# Recognition of a tyrosine-rich site on a peptidoglycan-binding domain

A tyrosine projects from a helix of the target, a peptidoglycan-binding domain-containing protein from Streptomyces. Further tyrosines follow it along the helix, and a tryptophan-bearing loop lies alongside. The binder was a 93-residue miniprotein. All structures and binding effects described here were inferred by computation, not observed.

Target sequence: MRPGDRGPQVAELQNRLREIGRWLYSGPSDGDYTDRVAYSVAYYQSYMGVHGDPTGVYGPNTRKLLEAQTSGRDRDHGRGHGRGHR

Starting binder: MNLKKIIKLLSDFIEELSAADDPGVPKEEKKNIISNLKVILAFLEKAEKSGDEDLAEFMVDQLQKMIFKFMKEHPASPYVPPFAKFLEKLLAQ

Modelled complex:
Amino acid sequence: MRPGDRGPQVAELQNRLREIGRWLYSGPSDGDYTDRVAYSVAYYQSYMGVHGDPTGVYGPNTRKLLEAQTSGRDRDHGRGHGRGHR
Amino acid sequence: MNLKKIIKLLSDFIEELSAADDPGVPKEEKKNIISNLKVILAFLEKAEKSGDEDLAEFMVDQLQKMIFKFMKEHPASPYVPPFAKFLEKLLAQ
Repeated sequence: MRPGDRGPQVAELQNRLREIGRWLYSGPSDGDYTDRVAYSVAYYQSYMGVHGDPTGVYGPNTRKLLEAQTSGRDRDHGRGHGRGHR
Repeated sequence: MNLKKIIKLLSDFIEELSAADDPGVPKEEKKNIISNLKVILAFLEKAEKSGDEDLAEFMVDQLQKMIFKFMKEHPASPYVPPFAKFLEKLLAQ
């Protein structure tokens, strides 16, 4: 996924970026892959040392690592504290 | 805003940091700050090419925040004087 993309997969990405931390992404999960979303993806790639994807593009390598660290659900829907085991 | 000048200043600064000897900063921390500065540079270049002044303004703000964060986290670092000088140049733009 890249700037200009829209849809529920982008909203899931936005949820996952915010789940990492509001310091990384504090915007809405509106399904709009803006340049600010691209910056958050690029910052994640830089912070985690992700290689193989273009900077600011949510590719297979970035997706693998982000999905391993996150659930992708909106945490503001009264989600409890514990995530279970991991 | 003088975006071409800011891009040049940041590009030169990244080169300077990359070449510097930094005994007061862990190697991984240096790598991270340089990588993050390069991300900001790429997005400033994107904003300049597209004429997107809102993105440019956001990226300059992120650059300032990143420099302040580094100086706060590593006050004894030999990079603090060069960061302070770079920030002064940036604010003069």

The binder's second and third helices faced that tyrosine, target Y39, through V39, I40, F43, F58, M59 and Q62. Each candidate was made from, and compared with, the working design, the best one up to that point.

## 1. L55H

L55H was expected to reduce affinity sharply and was discarded. Binder L55, on the third helix, had rested against target D35, whereas the variant could not be placed reliably on the target. A polar ring probably suited this position less well than an aliphatic chain.

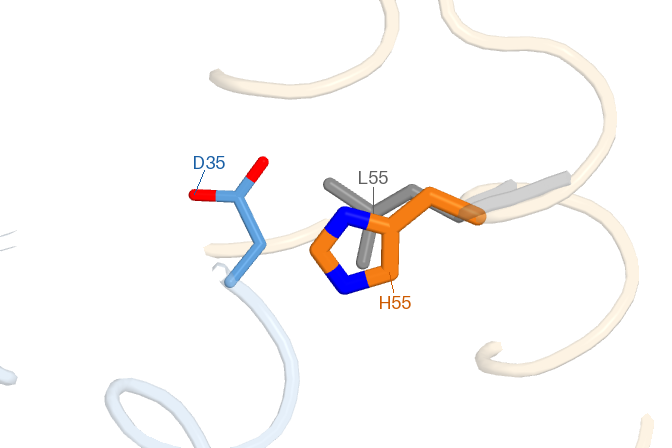
L55H laid onto the earlier pose near target D35, with the old side chain gray, the new one orange and target residues blue. The close-ups each come from a single predicted structure, whose polar contacts are dashed; only those that persist from model to model count as bonds in the text.

## 2. N36P + F58Y

With N36P + F58Y, predicted binding was improved, and this became the working design. On the second helix, proline kept the asparagine's contact with target Y43, although binder positions 35 and 36 lost their hydrogen bonds to target S46. On the third, Y58 stayed against target R36 but left target Y39. Proline can lie well against aromatic rings, but neither change was tested alone.

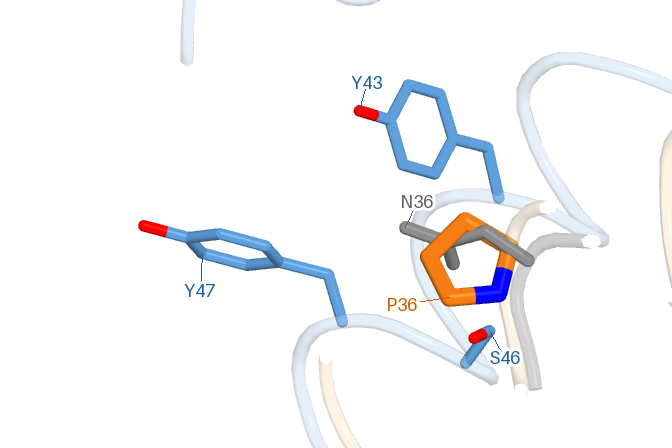
N36P with target Y43, S46 and Y47.

## 3. I40V

I40V gave a better predicted binder and was retained. Valine, on the second helix, still touched target Y39, and binder M66 now reached target Y43. Removing one carbon may have let the helices settle closer to the tyrosines.

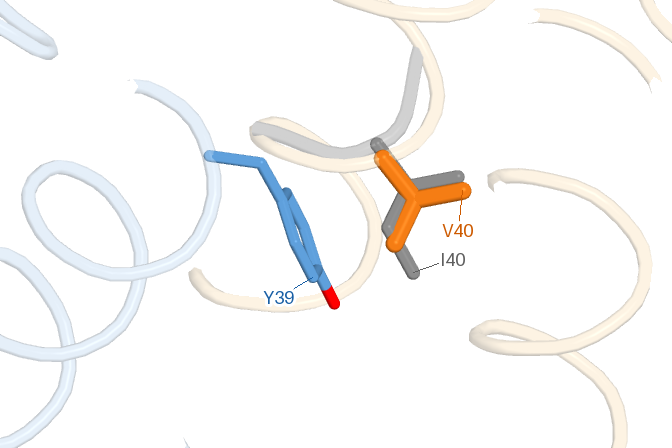
I40V beside target Y39.

## 4. M59I + K65L + M71E

M59I + K65L + M71E was expected to enhance affinity and was carried forward. Within the third helix, I59 preserved the contact with target Y39, L65 made a new one with target W23, and E71 stayed outside the interface.

Binder V40 also gained target Y43, L55 gained target R36, and Y58 formed a hydrogen bond to the target S26 backbone, while V39 lost target Y39. Leucine is a plausible partner for the tryptophan ring, though its share of the benefit was not isolated.

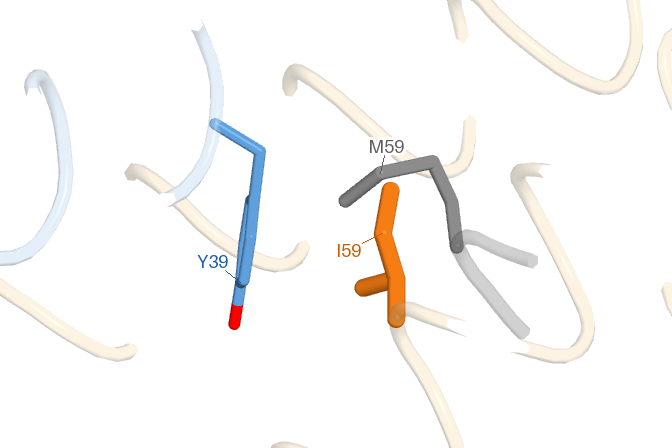
M59I beside target Y39.

## 5. V40L + Q62M

V40L + Q62M left predicted binding essentially unchanged and was not adopted. Binder Q62 had hydrogen-bonded to target S26 and the backbone of target R22 and W23. Methionine simply lay against target S26 and Y39. Binder L40 kept target Y39 but lost target Y43, and P36 reached target Y47. Nonpolar contact may have offset the missing bonds.

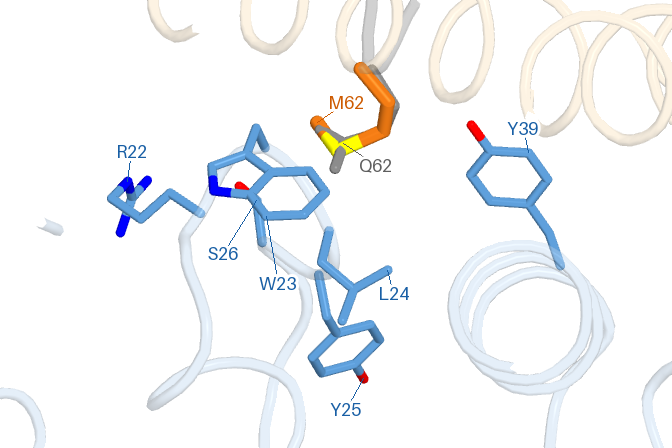
Q62M with target R22, W23, S26 and Y39.

## 6. A42L + F43Y + E53M + M66F

A42L + F43Y + E53M + M66F improved predicted binding and became the working design. Binder F66 spanned target W23, Y43 and Y47, where methionine had reached only Y43. Binder Y43 covered target A38, Y39 and A42 as phenylalanine had, L42 grazed target T55, and M53 had no lasting partner.

Binder P36 gained target Y47, while Q62 lost target Y39. The phenyl ring lodged among aromatic side chains was the likeliest contributor, but it was never introduced alone.

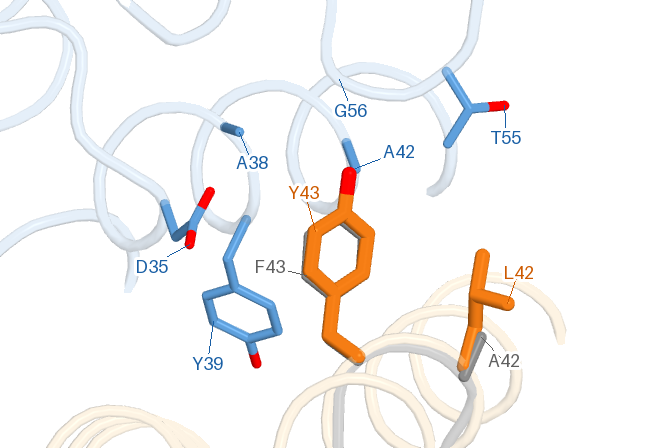
F43Y and A42L near target A38, Y39, A42 and T55.

## 7. F13D + E15S + A20G

F13D + E15S + A20G produced a poorer predicted binder and was dropped. These positions, in the first helix and the following loop, lay away from the target, so contacts did not explain the loss. Replacing a large hydrophobic residue with a charge may have unsettled the binder's fold.

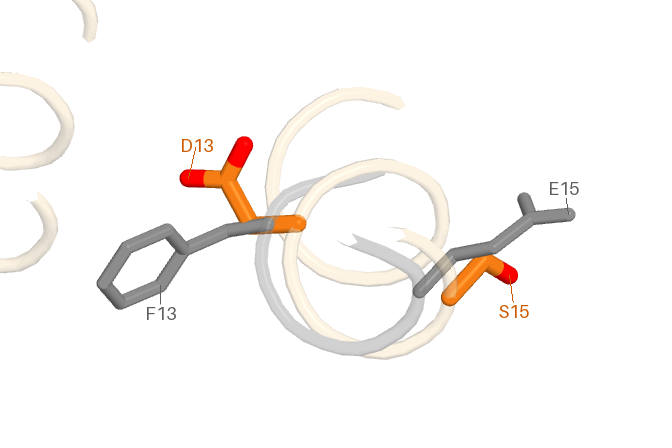
F13D and E15S, with no target residue near enough to draw.

## 8. L9I + S35P

Predicted binding was about the same after L9I + S35P, and the working design stood. Binder position 9 lay outside the interface, and proline at 35 only brushed target S46, as serine had. The serine's hydrogen bond was already gone, so there was apparently little to lose.

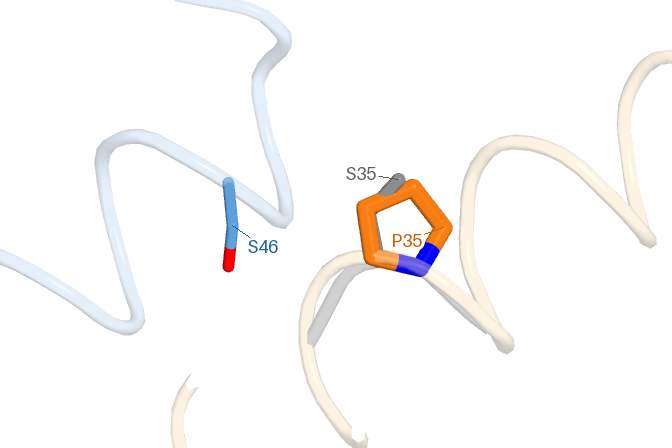
S35P beside target S46.

## 9. V40P + Y43F + L55K + Q62E

V40P + Y43F + L55K + Q62E greatly reduced predicted binding and was rejected. No dependable binding arrangement emerged. Proline could have distorted the second helix beside target Y39, lysine brought positive charge near target R36, and glutamate could not donate hydrogen bonds to the target loop as glutamine had. These possible causes could not be separated.

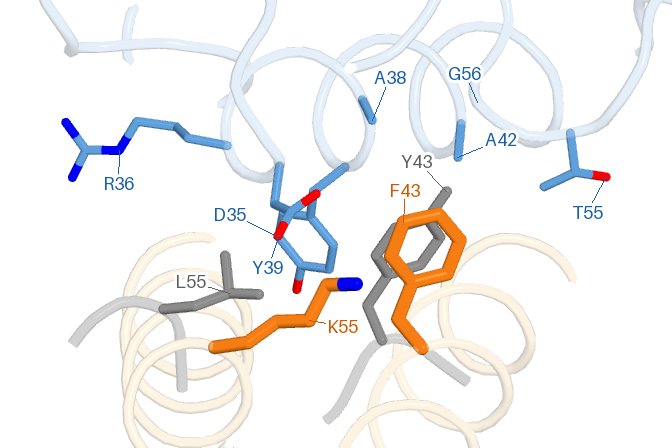
Y43F and L55K near target D35, R36, A38, Y39 and A42.

## 10. K31Y + Y58R + L65Y + F66Y

K31Y + Y58R + L65Y + F66Y was a much poorer predicted binder and was set aside. Binder R58 lost the hydrogen bond to target S26 and put a like charge beside target R36. Binder Y66 left target W23 and only skimmed target Y43 and Y47. Binder Y65 kept target W23, and Y31 remained uninvolved.

Binder Q62 gained a hydrogen bond to target Y39, but V40 lost that ring and P36 lost target Y47. Repulsion and a looser aromatic cluster may both have mattered.

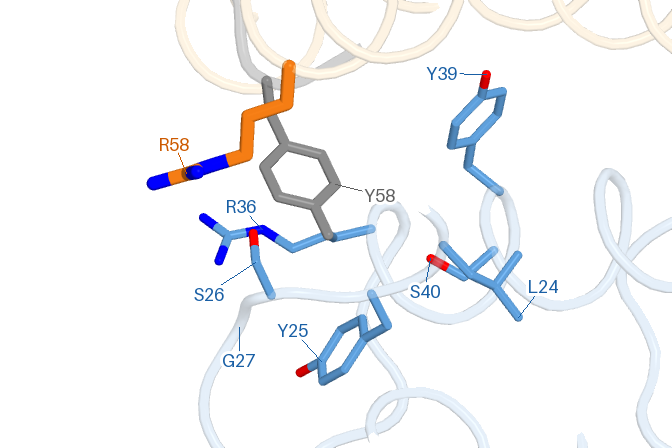
Y58R with target S26, R36 and Y39.

## 11. A19N + S50E + F83M

A19N + S50E + F83M made no appreciable difference to predicted affinity and was not kept. Binder positions 19 and 83 were clear of the target. E50, at the end of the second helix, brought negative charge near target D35, which seemed tolerable at this edge of the site.

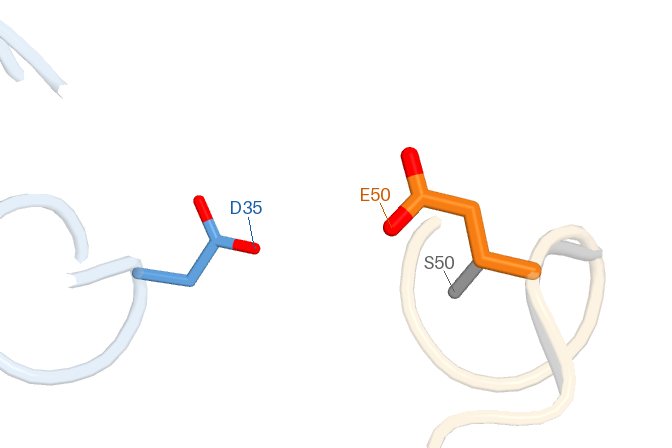
S50E near target D35.

## 12. Y43L

Y43L was expected to reduce affinity substantially, so the tyrosine stayed. Leucine still met target Y39 but no longer covered target A38 and A42, and binder Q62 regained target Y39 without making up the loss. This single change suggested that the flat patch left by the alanines needed a broad ring.

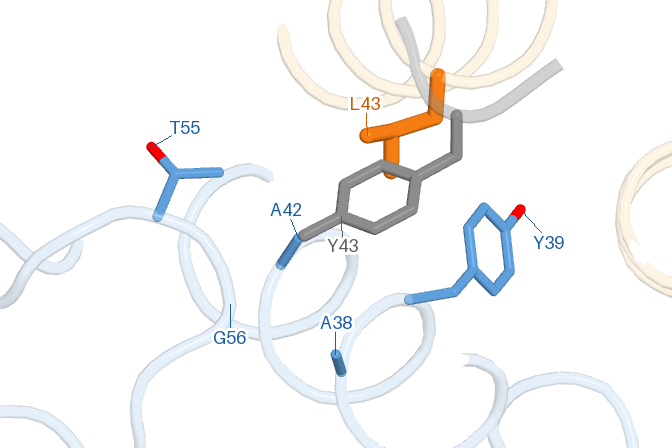
Y43L with target A38, Y39 and A42.

## 13. Y43F + Q62N + K69M

For Y43F + Q62N + K69M, predicted binding was effectively unchanged, and the working design remained. Binder F43 kept the tyrosine's contacts, implying that the hydroxyl was dispensable and that Y43F was an unlikely culprit in candidate 9. The shorter N62 gave up glutamine's bonds, instead touching target W23 and hydrogen-bonding to the target L24 backbone. Binder M69 lay along target W23, as lysine had.

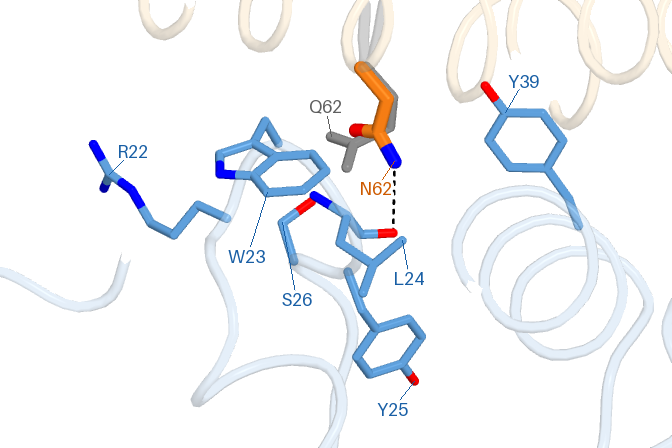
Q62N with target R22, W23, L24 and S26.

## 14. L55A + Y58R + L65F + F66W

L55A + Y58R + L65F + F66W reduced predicted binding severely and was abandoned. The complex could not be modelled with confidence. Alanine removed most of the side chain facing target D35 and R36, arginine again risked repelling target R36, and larger rings may have crowded target W23.

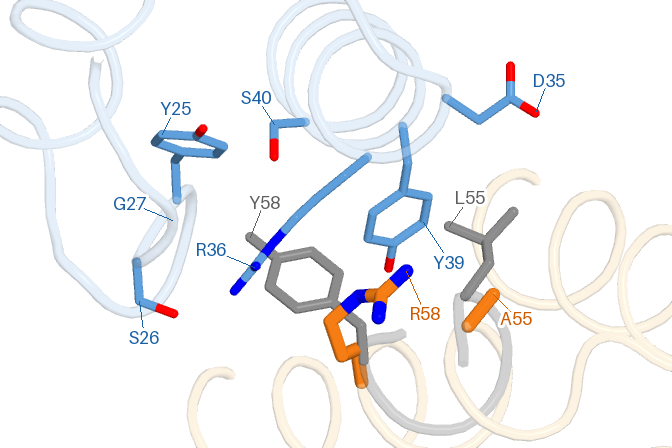
Y58R and L55A near target S26, D35 and R36.

## 15. P36I + V39L + Y58H

P36I + V39L + Y58H yielded a far poorer predicted binder and went no further. Binder I36 touched only target S46, losing both tyrosines that proline had met, and L39 kept only target A42. Binder H58 exchanged target R36 and S26 for target Y39 and a hydrogen bond to the target L24 backbone.

Binder Q62 gained target Y39 and Y43, but V40 lost both, and binder Y43 lost target A42. The second helix appeared to have been partly unseated.

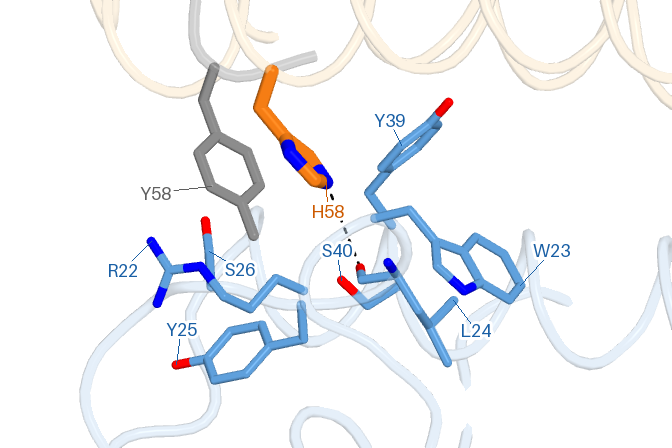
Y58H with target L24, S26 and Y39.

## 16. V40W + Y58W

Predicted affinity fell steeply with V40W + Y58W, and neither change was kept. No trustworthy placement was found. Binder V40 had fitted against target Y39 and Y43, and Y58 between target S26 and R36. Tryptophan was probably too bulky for at least one of these spaces.

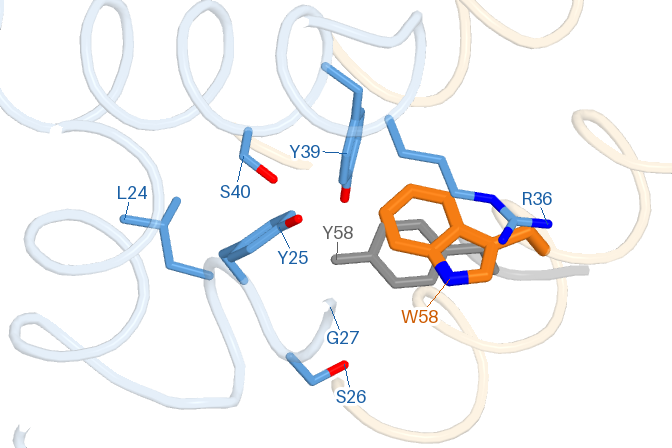
Y58W with target S26, R36 and Y39.

## 17. D52N + F68A

D52N + F68A was expected to bind about as well as the working design and did not replace it. Asparagine, in the loop before the third helix, removed a like charge near target D35 and made only glancing contact. Binder position 68 did not engage the target. The repulsion was probably minor.

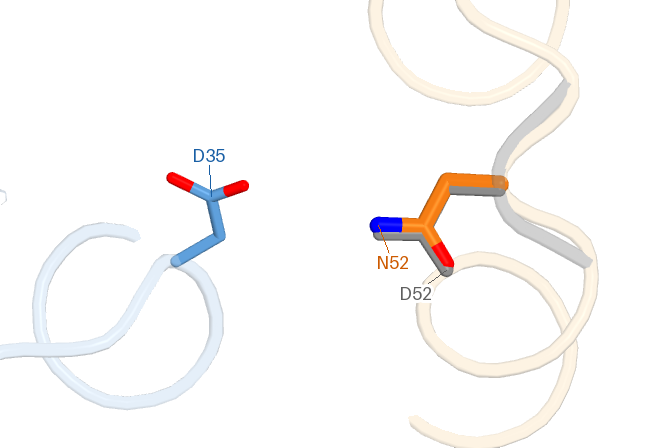
D52N near target D35.

## 18. S35D + Y43W + L55I

S35D + Y43W + L55I held predicted binding roughly level and was not taken forward. Binder W43 kept target A38 and Y39 while trading target A42 for D35, and V40 lost target Y39. Binder I55 preserved leucine's contacts, and position 35 stayed marginal. A different ring at 43 and a different aliphatic chain at 55 thus seemed acceptable.

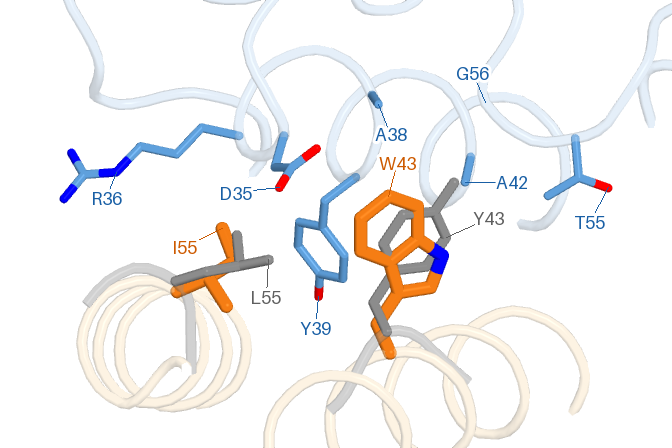
Y43W and L55I with target D35, R36, A38 and Y39.

## 19. P36R + Y58F

P36R + Y58F was expected to reduce affinity markedly and was rejected. Binder R36 kept proline's partners, and N32 gained a hydrogen bond to the target S46 backbone. However, F58, now touching target R36 and Y39, lacked the hydroxyl to bond to target S26. Binder Q62 also lost its bond to that serine, and F66 lost target W23 and Y43. The third helix seemed to have slipped, though either change could have been responsible.

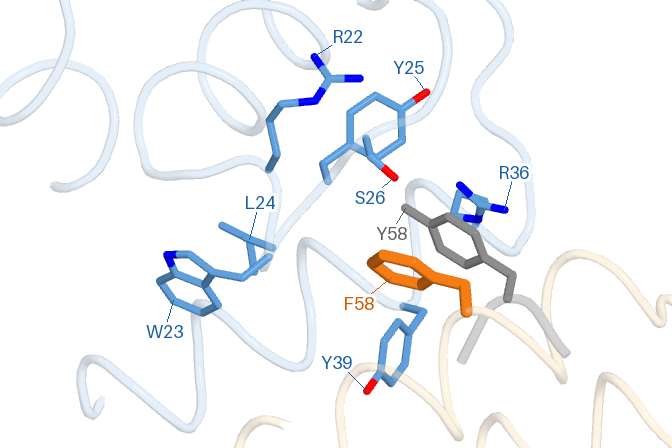
Y58F with target S26, R36 and Y39.

## The resulting design

Candidate 6 was the best overall, a far better predicted binder than the start, with a confidently modelled interface. It carried N36P, I40V, A42L, F43Y, E53M, F58Y, M59I, K65L, M66F and M71E.

Final binder: MNLKKIIKLLSDFIEELSAADDPGVPKEEKKNIISPLKVVLLYLEKAEKSGDMDLAEYIVDQLQLFIFKFEKEHPASPYVPPFAKFLEKLLAQ

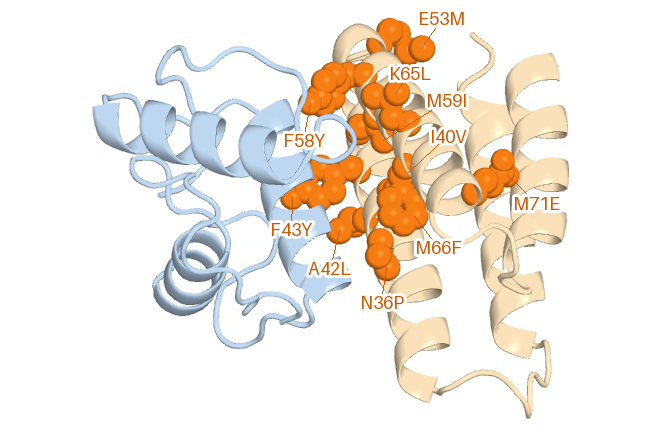
The final complex, with the target pale blue, the binder pale orange and side chains differing from the start as orange spheres.

## What this target wants

The predictions favored compact nonpolar residues around the target's tyrosines: binder P36 against Y43 and Y47, and binder V39, V40 and I59 around Y39. Binder position 43 needed an aromatic ring over target A38 and Y39, and position 55 a branched aliphatic chain beside target D35 and R36.

At the target loop, the favored arrangement had binder Y58 hydrogen-bonding to S26, binder L65 against W23, and binder F66 bridging W23, Y43 and Y47. Binder Q62 added hydrogen bonds, although methionine and asparagine were tolerated.

The clearest things to avoid were histidine at binder position 55 and leucine at 43, each costly on its own in the predictions. Combined changes also argued against replacing binder P36, Y58 or F66, putting proline or tryptophan at 40, and placing positive charge near target R36.